Reading an antibody interface on a winged helix-turn-helix protein, one round at a time

The target chain ends in a leucine, and that greasy last residue lies under the antibody instead of trailing off into solvent. The target is the ArnR1-like winged helix-turn-helix domain-containing protein from Candidatus Lokiarchaeota archaeon, and the binder is an antibody Fv made of VH and VL. All structures and outcomes below are computed, not measured, so whether any design really binds is unknown.

Target sequence: MEVYTPGFNKIKELIMNEILKFIGQRLEASSRRINEFVLELKNEKIKEDRAFELIDFTYSSPYSSQVDDLLFDMVRRCIVKETRNGYKLTSHGLELVSSL

Starting design, the first baseline: VH: QVQLLESGGKLVKPGGSLRLSCAASGFTFSDSHMIWIRQAPGKGLEWISYIDAYYGDTIYADSLMGRFTISRDNAKNSLYLQMNSLRTEDTAVYYCARRKVLSPFSTERTPYSVHWGQGTLVTVSS VL: DIVMTQSPLSLPVTPGEPASISCRSSQSLLSYLGNRLREWYLQKPGQSPQLLIYLVSNRASGVPDRFSGSGSGTDFTLKISRVEAEDAGVYYCMQRVGGSSTFGGGTKVEIK

Predicted complex (target, then binder):
């Protein structure tokens, strides 16, 4: 059994791209703001694609371990870098987002 | 190699309708944002419309006033522009263009690129 | 709405000499990303446009290093360090705003 379903892998790329755009508009974004943004994205997009059901958030303080896993993966791929206040795009991240 | 070929441009009377096509090959069509740009004879470039790769969301230039509709058929590797209520000022060469969406999962760093077709002439005249 | 103003409209240049083309937007985009989504295109006679510069200063694949881009605020500039005959054509600046685009009016570069 694979760790990810085919549906989540497609959604993973879409979410990463939306996170990149979100960070790019703000120069820098905190993990909390990114989680809030992805929750809003999920609620909007689940009407069109039920694969968004695969992203889980805590009830009281929007948090998703899957969003944090994506952010960790983006750091490992040198797409973003962690800062004191959150995350910023690298030059590679900026090039990716410029194609979006 | 990336190829984009527009077709369907012809002489049309004012008030008429026309559908342009853009046939794509040499790349993964479903992973590209697609764009229509036009150029009136002897004039500059004018962006017309955009359709995204993932959501199919569309955006149009305000000057079109809802007269044009962009669409795509990923199974046929084709982009379309439906033009209604045509006016003489719509006379132009119409280009399709492709903006490659770079994947964050790719192991190779493919540079950003934009490719244009060769254009198709639409003439709107009595 | 954003209006892109290019200058000069026409630029006759002697081969081997430098050339500079400026583009000015009617208002600054406020986001970091918005201010960096600026491109330059060249349309050679009888050809479709081709991308030269993206993200203000990045050369597209295959573009010679004599082309360079820069910019700040509402202004951005394309420079050619030593113009060659094959550089003749009309140069367009472009600004992306959200999913839309705005082109400048063009600068015709003629080789004398």
């Amino acid at each position: 059994m694979e760790v990810y379903t085919p549906g989540f892998n497609k959604i993973k790329e879409l979410i990463m791209n939306e996170i990149l755009k979100f960070i790019g508009q703000r120069l820098e974004a905190s993990s909390r703001r990114i989680n809030e943004f992805v929750l809003e994205l999920k609620n909007e997009k689940i009407k069109e694609d039920r694969a968004f059901e695969l992203i889980d958030f805590t009830y009281s303080s929007p948090y998703s371990s899957q969003v944090d896993d994506l952010l960790f993966d983006m750091v490992r791929r040198c797409i973003v870098k962690e800062t004191r206040n959150g995350y910023k795009l690298t030059s590679h991240g900026l090039e990716l987002v410029s194609s979006l | 190699q990336v190829q984009l070929l527009e077709s369907g441009g012809k002489l049309v009377k004012p008030g008429g309708s026309l559908r342009l096509s853009c046939a794509a090959s040499g790349f993964t069509f479903s992973d590209s944002h697609m764009i229509w740009i036009r150029q009136a004879p002897g004039k500059g470039l004018e962006w017309i419309s955009y359709i995204d790769a993932y959501y199919g969301d569309t955006i149009y230039a305000d000057s079109l006033m809802g007269r044009f509709t962009i669409s795509r058929d990923n199974a046929k590797n084709s982009l379309y522009l439906q033009m209604n209520s045509l006016r003489t000022e719509d006379t132009a060469v119409y280009y399709c263009a492709r903006r490659k969406v770079l994947s964050p999962f790719s192991t190779e760093r493919t540079p950003y690129s934009v490719h244009w077709g060769q254009g198709t002439l639409v003439t709107v005249s009595s | 709405d954003i209006v892109m103003t290019q200058s000069p409209l026409s630029l006759p240049v002697t081969p081997g000499e430098p050339a500079s083309i400026s583009c000015r937007s009617s208002q600054s985009l406020l986001s970091y990303l918005g201010n960096r989504l600026r491109e330059w295109y060249l349309q050679k006679p009888g050809q479709s446009p081709q991308l030269l510069i993206y993200l203000v200063s990045n050369r597209a694949s295959g573009v010679p290093d004599r082309f360079s881009g820069s910019g700040s605020g509402t202004d951005f500039t394309l420079k050619i360090s030593r113009v060659e005959a094959e550089d003749a054509g009309v140069y367009y600046c472009m600004q992306r705003v959200g999913g839309s685009s705005t082109f400048g009016g063009g600068t015709k570069v003629e080789i004398k």

Numbering runs sequentially along each chain, not by an antibody scheme. The closing leucine is L100 of the target. Around it the antibody meets two stretches of the target: the end of the chain, from H92 to L100, and helical surface nearer the front, including K12, E13, M16, G24 and Q25. Each round places one or more mutations on the baseline, which changes only when a variant ranks better.

1. Problem: Three mutations arrive together: VH Y112F in CDR-H3, VL S31D in CDR-L1 and VL R96K in CDR-L3. One removes a hydroxyl, one adds a negative charge, and one swaps one positive side chain for another. Does the baseline gain?

Solution: The set ranks far worse, and the baseline stays. Before the change, Y112 lies against target S98 and S99 and its backbone hydrogen-bonds to E95, S31 touches Q25, and the R96 side chain hydrogen-bonds to the backbone of S98. Afterwards the model finds no docking it trusts. The contacts cannot say which mutation is to blame.

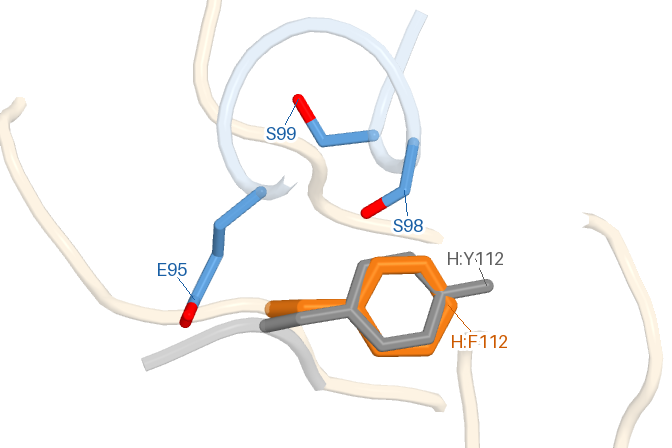
VH Y112F, with the old side chain in gray, the new one in orange and target residues E95, S98 and S99 in blue, laid onto the earlier design's pose. In every panel, a dashed line is a polar contact in that particular model; the text goes by what most predictions agree on, which may be fewer bonds.

2. Problem: Now VH Y55F in CDR-H2 joins VL Y32S in CDR-L1 and VL R96F in CDR-L3. What happens when a hydroxyl, an aromatic ring and a positive charge go at once?

Solution: The calculation strongly disfavors the trio, so the baseline is unchanged. Y55 had rested on target K45, Y32 on L27, and R96 had held the S98 backbone. No reliable pose replaces them. Losing the charged group at 96 may contribute, but the round cannot separate the three.

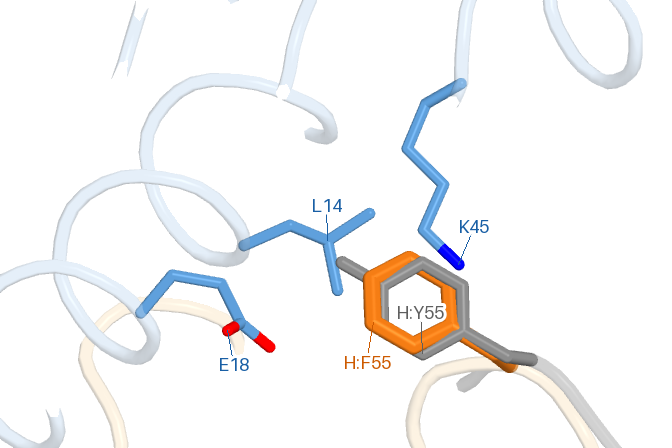
VH Y55F laid onto the earlier design's pose, with target residues L14, E18 and K45.

3. Problem: The same positions take different residues: VH Y55N, VL Y32T and VL R96L. Do smaller side chains fare differently here?

Solution: This set is expected to reduce affinity greatly, and the baseline stands. The contacts at stake are again those to target K45, L27 and the S98 backbone, and again the model cannot place the antibody with confidence. Leucine cannot hydrogen-bond through its side chain as arginine does, which may be part of the problem.

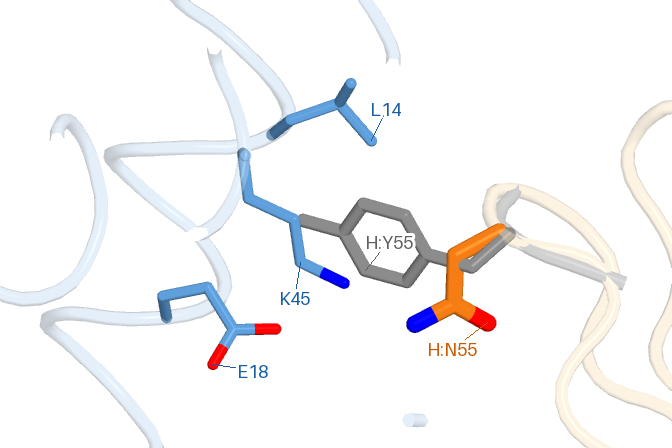
VH Y55N laid onto the earlier design's pose, with target residues L14, E18 and K45.

4. Problem: VH R109E in CDR-H3 reverses a charge, VL Y32W in CDR-L1 enlarges an aromatic ring, and VL L55T in CDR-L2 trades a greasy side chain for a smaller, more polar one. Better or worse?

Solution: Far worse, by the predicted ranking; the baseline is kept. R109 had hydrogen-bonded to target H92, Y32 had covered L27, and L55 had sat against L94 and S98. With all three altered, no dependable pose emerges. Reversing the charge at 109 is the most drastic change chemically, but its share of the loss is unknown.

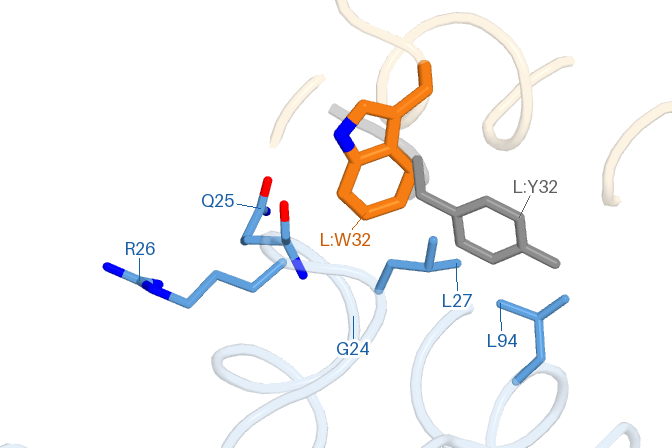
VL Y32W laid onto the earlier design's pose, with target residues G24, Q25, R26, L27 and L94.

5. Problem: VH P104V in CDR-H3 comes with two CDR-L mutations, VL S31N in CDR-L1 and VL N58H in CDR-L2. Does this combination help?

Solution: It ranks better, and all three mutations carry forward into a new baseline. P104 had touched target E13 and M16; V104 now meets M16 and I79. N31 keeps the contact with Q25, and H58 only grazes E95, as N58 did. Contacts from VH H33 to L100 and from VH Y55 to K45 disappear. Valine's greasy side chain may suit M16 and I79, though the gain belongs to the set.

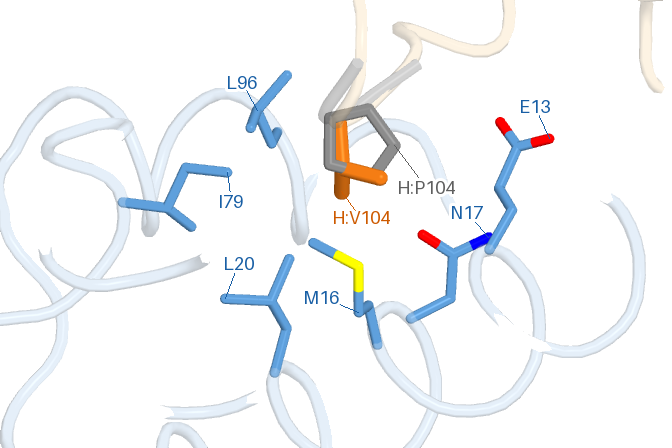
VH P104V, with target residues E13, M16, N17, L20, I79 and L96.

6. Problem: VH H33I, in CDR-H1, is tested alone. Isoleucine is greasier than histidine and cannot hydrogen-bond through its side chain. Does that pay off near the target's closing leucine?

Solution: The mutation is disfavored by the calculation, and the baseline keeps H33. Histidine only skims target S99 and L100, whereas isoleucine rests firmly on L100. That local gain does not explain the poorer rank. The whole pose shifts, which may cost more than the new contact returns.

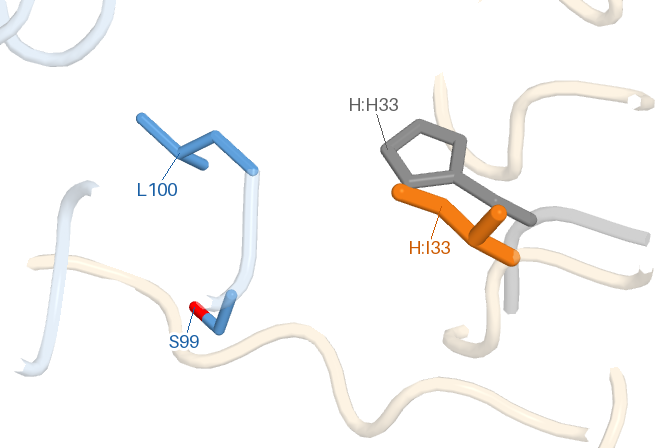
VH H33I, with target residues S99 and L100.

7. Problem: VH F105Y adds one hydroxyl to an aromatic ring in CDR-H3. Does it matter?

Solution: Hardly: the variant ranks about the same, and the baseline remains as it was. F105 lies over target K12, E13 and M16, while Y105 contacts E13 and R77. The ring seems able to trade some neighbors for others at little predicted cost.

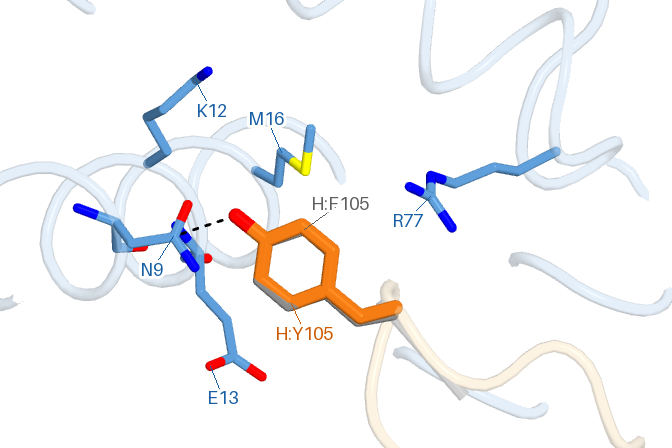
VH F105Y, with target residues N9, K12, E13, M16 and R77.

8. Problem: VL N31Y puts a large aromatic side chain in CDR-L1 where a small polar one stood. Is there room?

Solution: The prediction is a large loss, and N31 stays in the baseline. Asparagine touches target Q25; with tyrosine, the model no longer gives a trustworthy pose. As the only mutation here, N31Y carries the blame itself, and its bulk is the likeliest reason.

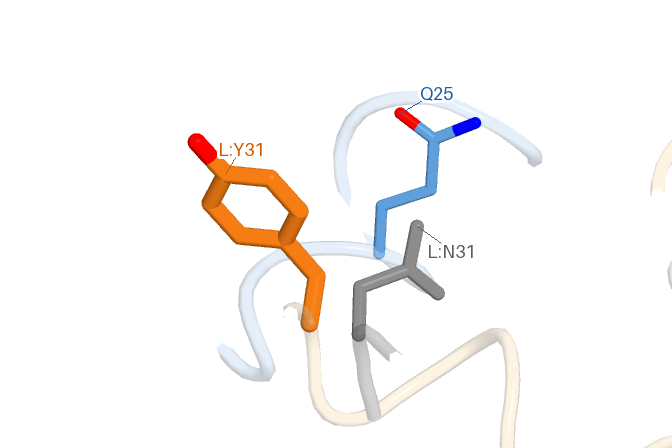
VL N31Y laid onto the earlier design's pose, with target residue Q25.

9. Problem: Three positions without steady target contact change together: VH D57T in CDR-H2, VL G34N in CDR-L1 and VL G99N in CDR-L3. Can residues at the margin move the ranking?

Solution: They can. The set is expected to enhance affinity, and all three mutations enter the baseline. Yet the contacts offer little explanation: N99 merely brushes target L100, T57 and N34 still touch nothing steadily, and a hydrogen bond from VH S103 to E13 is lost. The improvement cannot be assigned to any one of them.

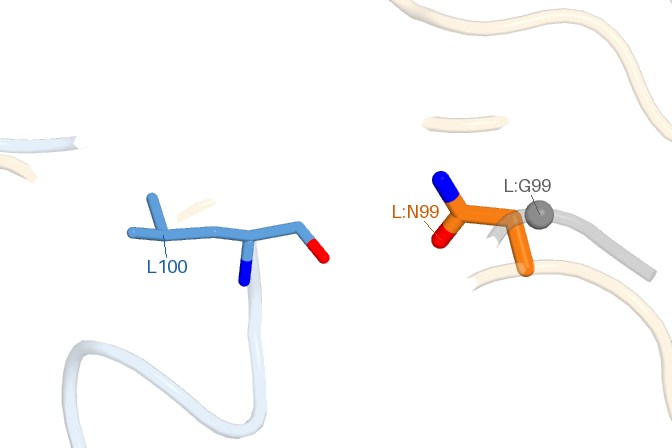
VL G99N, with target residue L100.

10. Problem: VH H33I returns, again alone, but on a baseline that now carries the round 9 mutations. Does the changed background alter the answer?

Solution: This time it ranks better, and I33 carries forward. Both histidine and isoleucine lie against target L100 here. Elsewhere, VH Y54 gains contacts with K10 and L14 and a hydrogen bond to D49. A greasy residue facing L100 is sensible chemistry, but round 6 shows that it helps only in a suitable background.

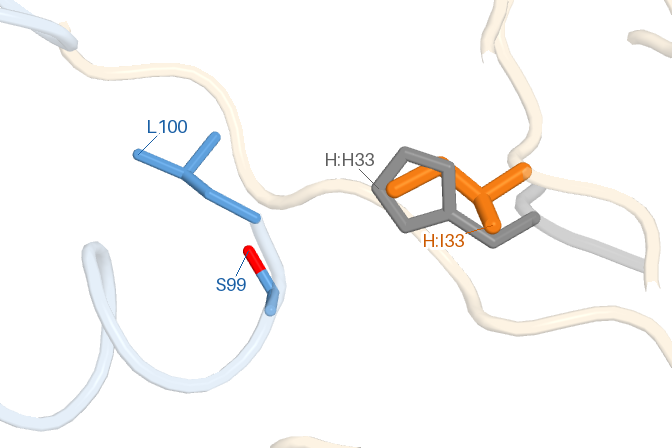
VH H33I, with target residues S99 and L100.

11. Problem: VL Y32F removes only a hydroxyl from CDR-L1. Is that hydroxyl needed?

Solution: Apparently not. The predicted ranking is essentially level, so the baseline keeps Y32. Either ring covers target Q25, R26 and L27, which suggests that the aromatic face does the work.

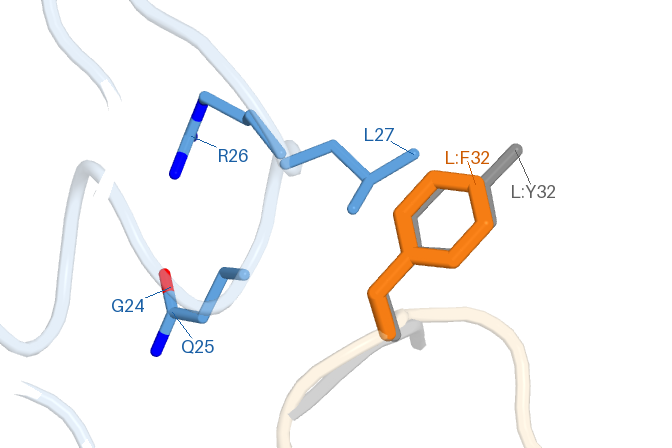
VL Y32F, with target residues G24, Q25, R26 and L27.

12. Problem: VH R109Y in CDR-H3, VL N31S in CDR-L1 and VL R96Y in CDR-L3 are combined. Two arginines become tyrosines, and position 31 returns to its original serine. What follows?

Solution: The trio is strongly disfavored, and the baseline holds. R109 had hydrogen-bonded to target H92, N31 had touched Q25, and the R96 side chain had bonded to the backbone of S98 and L100. The confident pose vanishes. Since the starting design tolerated S31, the lost arginines are likelier causes, though neither is isolated.

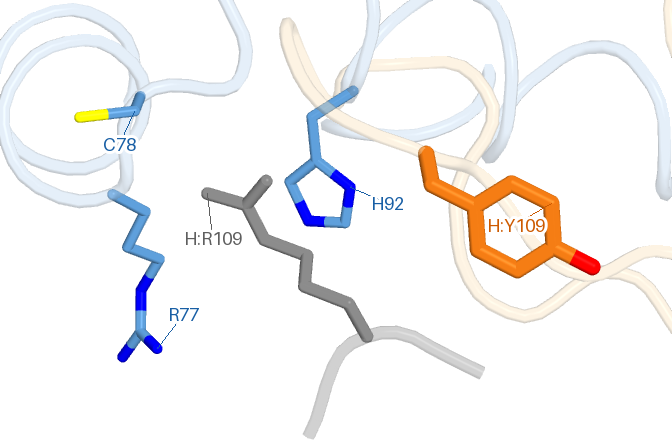
VH R109Y laid onto the earlier design's pose, with target residues R77, C78 and H92.

13. Problem: VL L33S replaces a greasy CDR-L1 side chain with a small polar one. Can the site accept it?

Solution: It ranks worse, so L33 stays. The backbone hydrogen bond with target G24 survives, but the contacts with Q25 and V97 go. VL L55 gains E95, while hydrogen bonds from VH R99 to S99 and from VH Y112 to E95 are lost. Serine is probably too small to fill leucine's place.

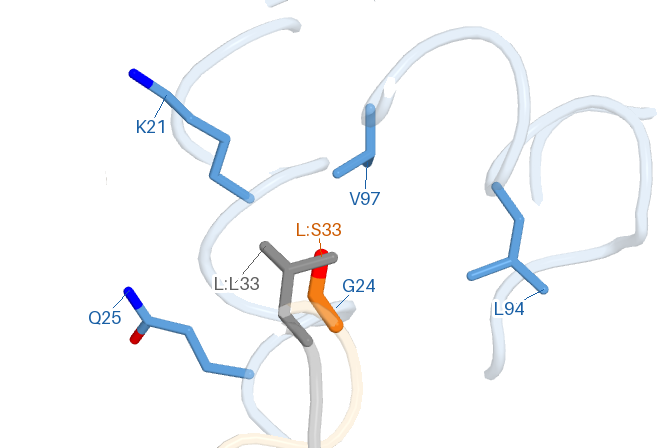
VL L33S, with target residues K21, G24, Q25, L94 and V97.

14. Problem: VH Y112F in CDR-H3 reappears, now beside VL L37M in CDR-L1 and VL H58R in CDR-L2. Can a new positive charge near target E95 lift the design?

Solution: Not in this company: the set is expected to reduce affinity, and the baseline is retained. R58 does gain a salt bridge with E95 and a hydrogen bond to S91, and M37 still meets S98. But F112 keeps only S99, losing S98 and the backbone bond to E95, and VH R99 swaps its bonds to the S99 and L100 backbone for one to S98. The new charge pairing evidently does not make up for the rest.

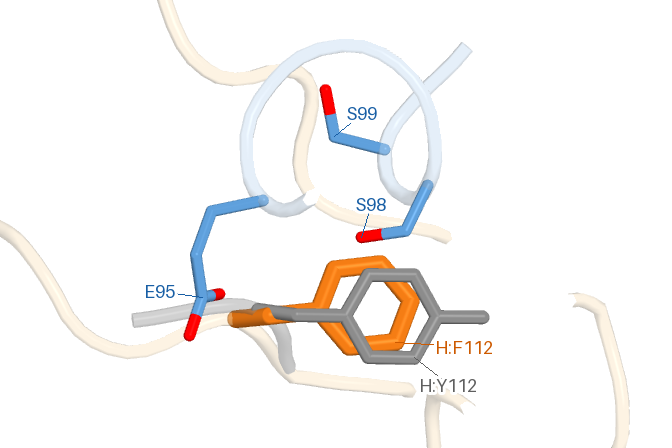
VH Y112F, with target residues E95, S98 and S99.

15. Problem: VL L33M keeps the CDR-L1 side chain greasy but makes it longer and more flexible. Is greasiness enough?

Solution: No; the variant ranks worse and L33 remains. Methionine still touches target G24 and V97 but loses Q25, along with the backbone hydrogen bond to G24. A salt bridge from VH D31 to K10 appears without rescuing the ranking. Leucine's shape seems to matter as well as its greasiness.

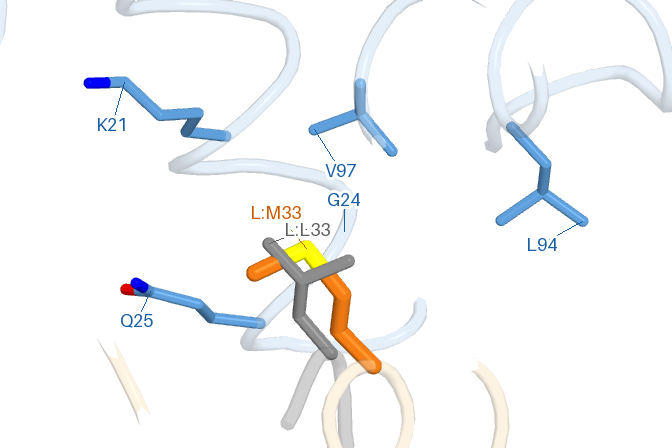
VL L33M, with target residues K21, G24, Q25, L94 and V97.

16. Problem: VL L55T, seen earlier in a group, is now tried by itself in CDR-L2. How does it rank alone?

Solution: Worse, so the baseline keeps L55. Leucine spans target L94 and S98; threonine reaches only L94. A smaller, more polar side chain probably covers this patch less well.

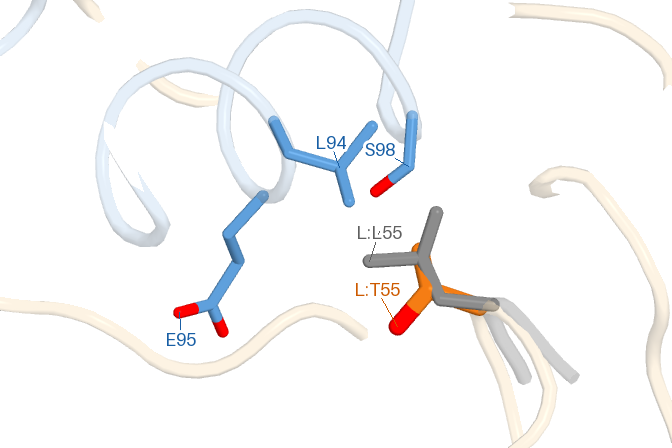
VL L55T, with target residues L94, E95 and S98.

17. Problem: VH R99H shortens a positively charged side chain in CDR-H3. Can histidine stand in for arginine?

Solution: The calculation says no, by a wide margin, and R99 stays. Arginine's side chain hydrogen-bonds to the backbone of target S99 and L100; histidine just grazes S99. The pose shifts, and contacts from VH Y54 to D49, L102 to E95 and V104 to E13 are lost. Histidine is likely too short to do arginine's job.

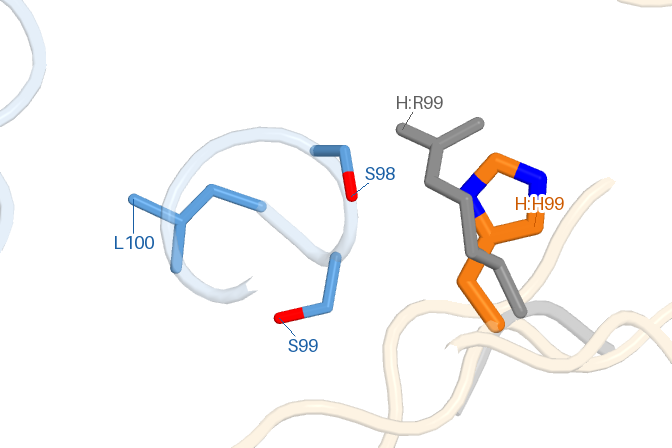
VH R99H, with target residues S98, S99 and L100.

18. Problem: VH V104Y and VH Y112L, both in CDR-H3, join VL Y54W in the framework. Does rearranging the bulky side chains work?

Solution: The set ranks far worse, leaving the baseline in place. V104 had nestled among target E13, M16, I79 and L96, Y112 had met E95, S98 and S99, and VL Y54 had hydrogen-bonded to E95. No convincing pose remains. Tyrosine may be too big for valine's spot, but the three effects cannot be separated.

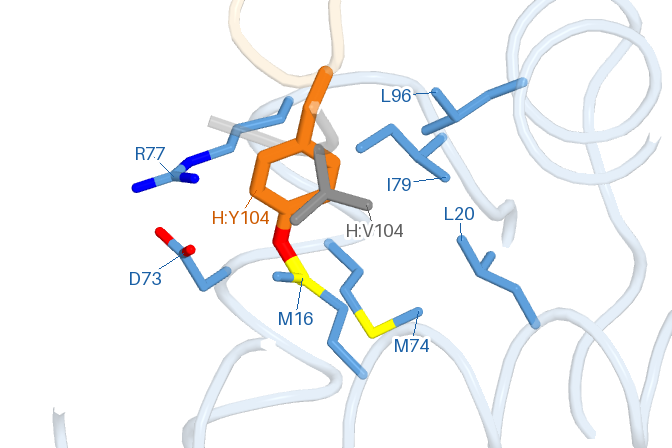
VH V104Y, with target residues M16, L20, D73, M74, R77, I79 and L96.

The best design is the baseline set in round 10. It carries VH H33I, D57T and P104V with VL S31N, G34N, N58H and G99N. It ranks far better than the starting design, though the model is only moderately confident in its interface.

Final design: VH: QVQLLESGGKLVKPGGSLRLSCAASGFTFSDSIMIWIRQAPGKGLEWISYIDAYYGTTIYADSLMGRFTISRDNAKNSLYLQMNSLRTEDTAVYYCARRKVLSVFSTERTPYSVHWGQGTLVTVSS VL: DIVMTQSPLSLPVTPGEPASISCRSSQSLLNYLNNRLREWYLQKPGQSPQLLIYLVSHRASGVPDRFSGSGSGTDFTLKISRVEAEDAGVYYCMQRVGNSSTFGGGTKVEIK

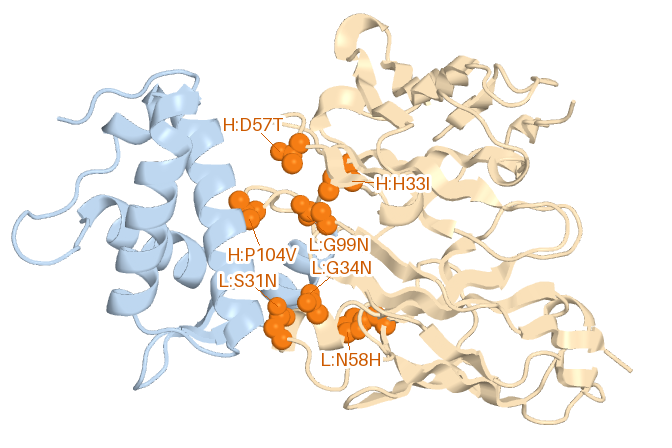
The whole final complex, with the target in pale blue, the binder in pale orange and the side chains that differ from the start as orange spheres.

What this target wants from a binder

The predictions favor a binder that grips the end of the target chain while covering the helical surface around E13, M16 and Q25. The clearest lessons come from mutations tested alone. VH 99 wants arginine, long enough to hydrogen-bond to the backbone at S99 and L100. VL 33 wants leucine beside G24 and V97, since both serine and methionine rank worse. VL 55 also wants leucine, against L94 and S98. VL 31 wants something small and polar near Q25, and tyrosine should be avoided there.

Aromatic rings suit VH 105 and VL 32, where phenylalanine and tyrosine rank about equally. At VH 33, isoleucine against L100 is favored in the final background, but it ranked worse in an earlier one.

Other lessons are tentative because mutations came together. Valine at VH 104 belongs to an improved set, and tyrosine there to a failed one. Arginine at VL 96 and VH 109 looks worth keeping, as every set that replaced either ranked far worse. Tyrosine at VH 112 also looks worth keeping, since no set that changed it ranked better. Finally, a new salt bridge is no guarantee: those gained to E95 and K10 came with worse rankings, so the predictions favor protecting the existing contacts first.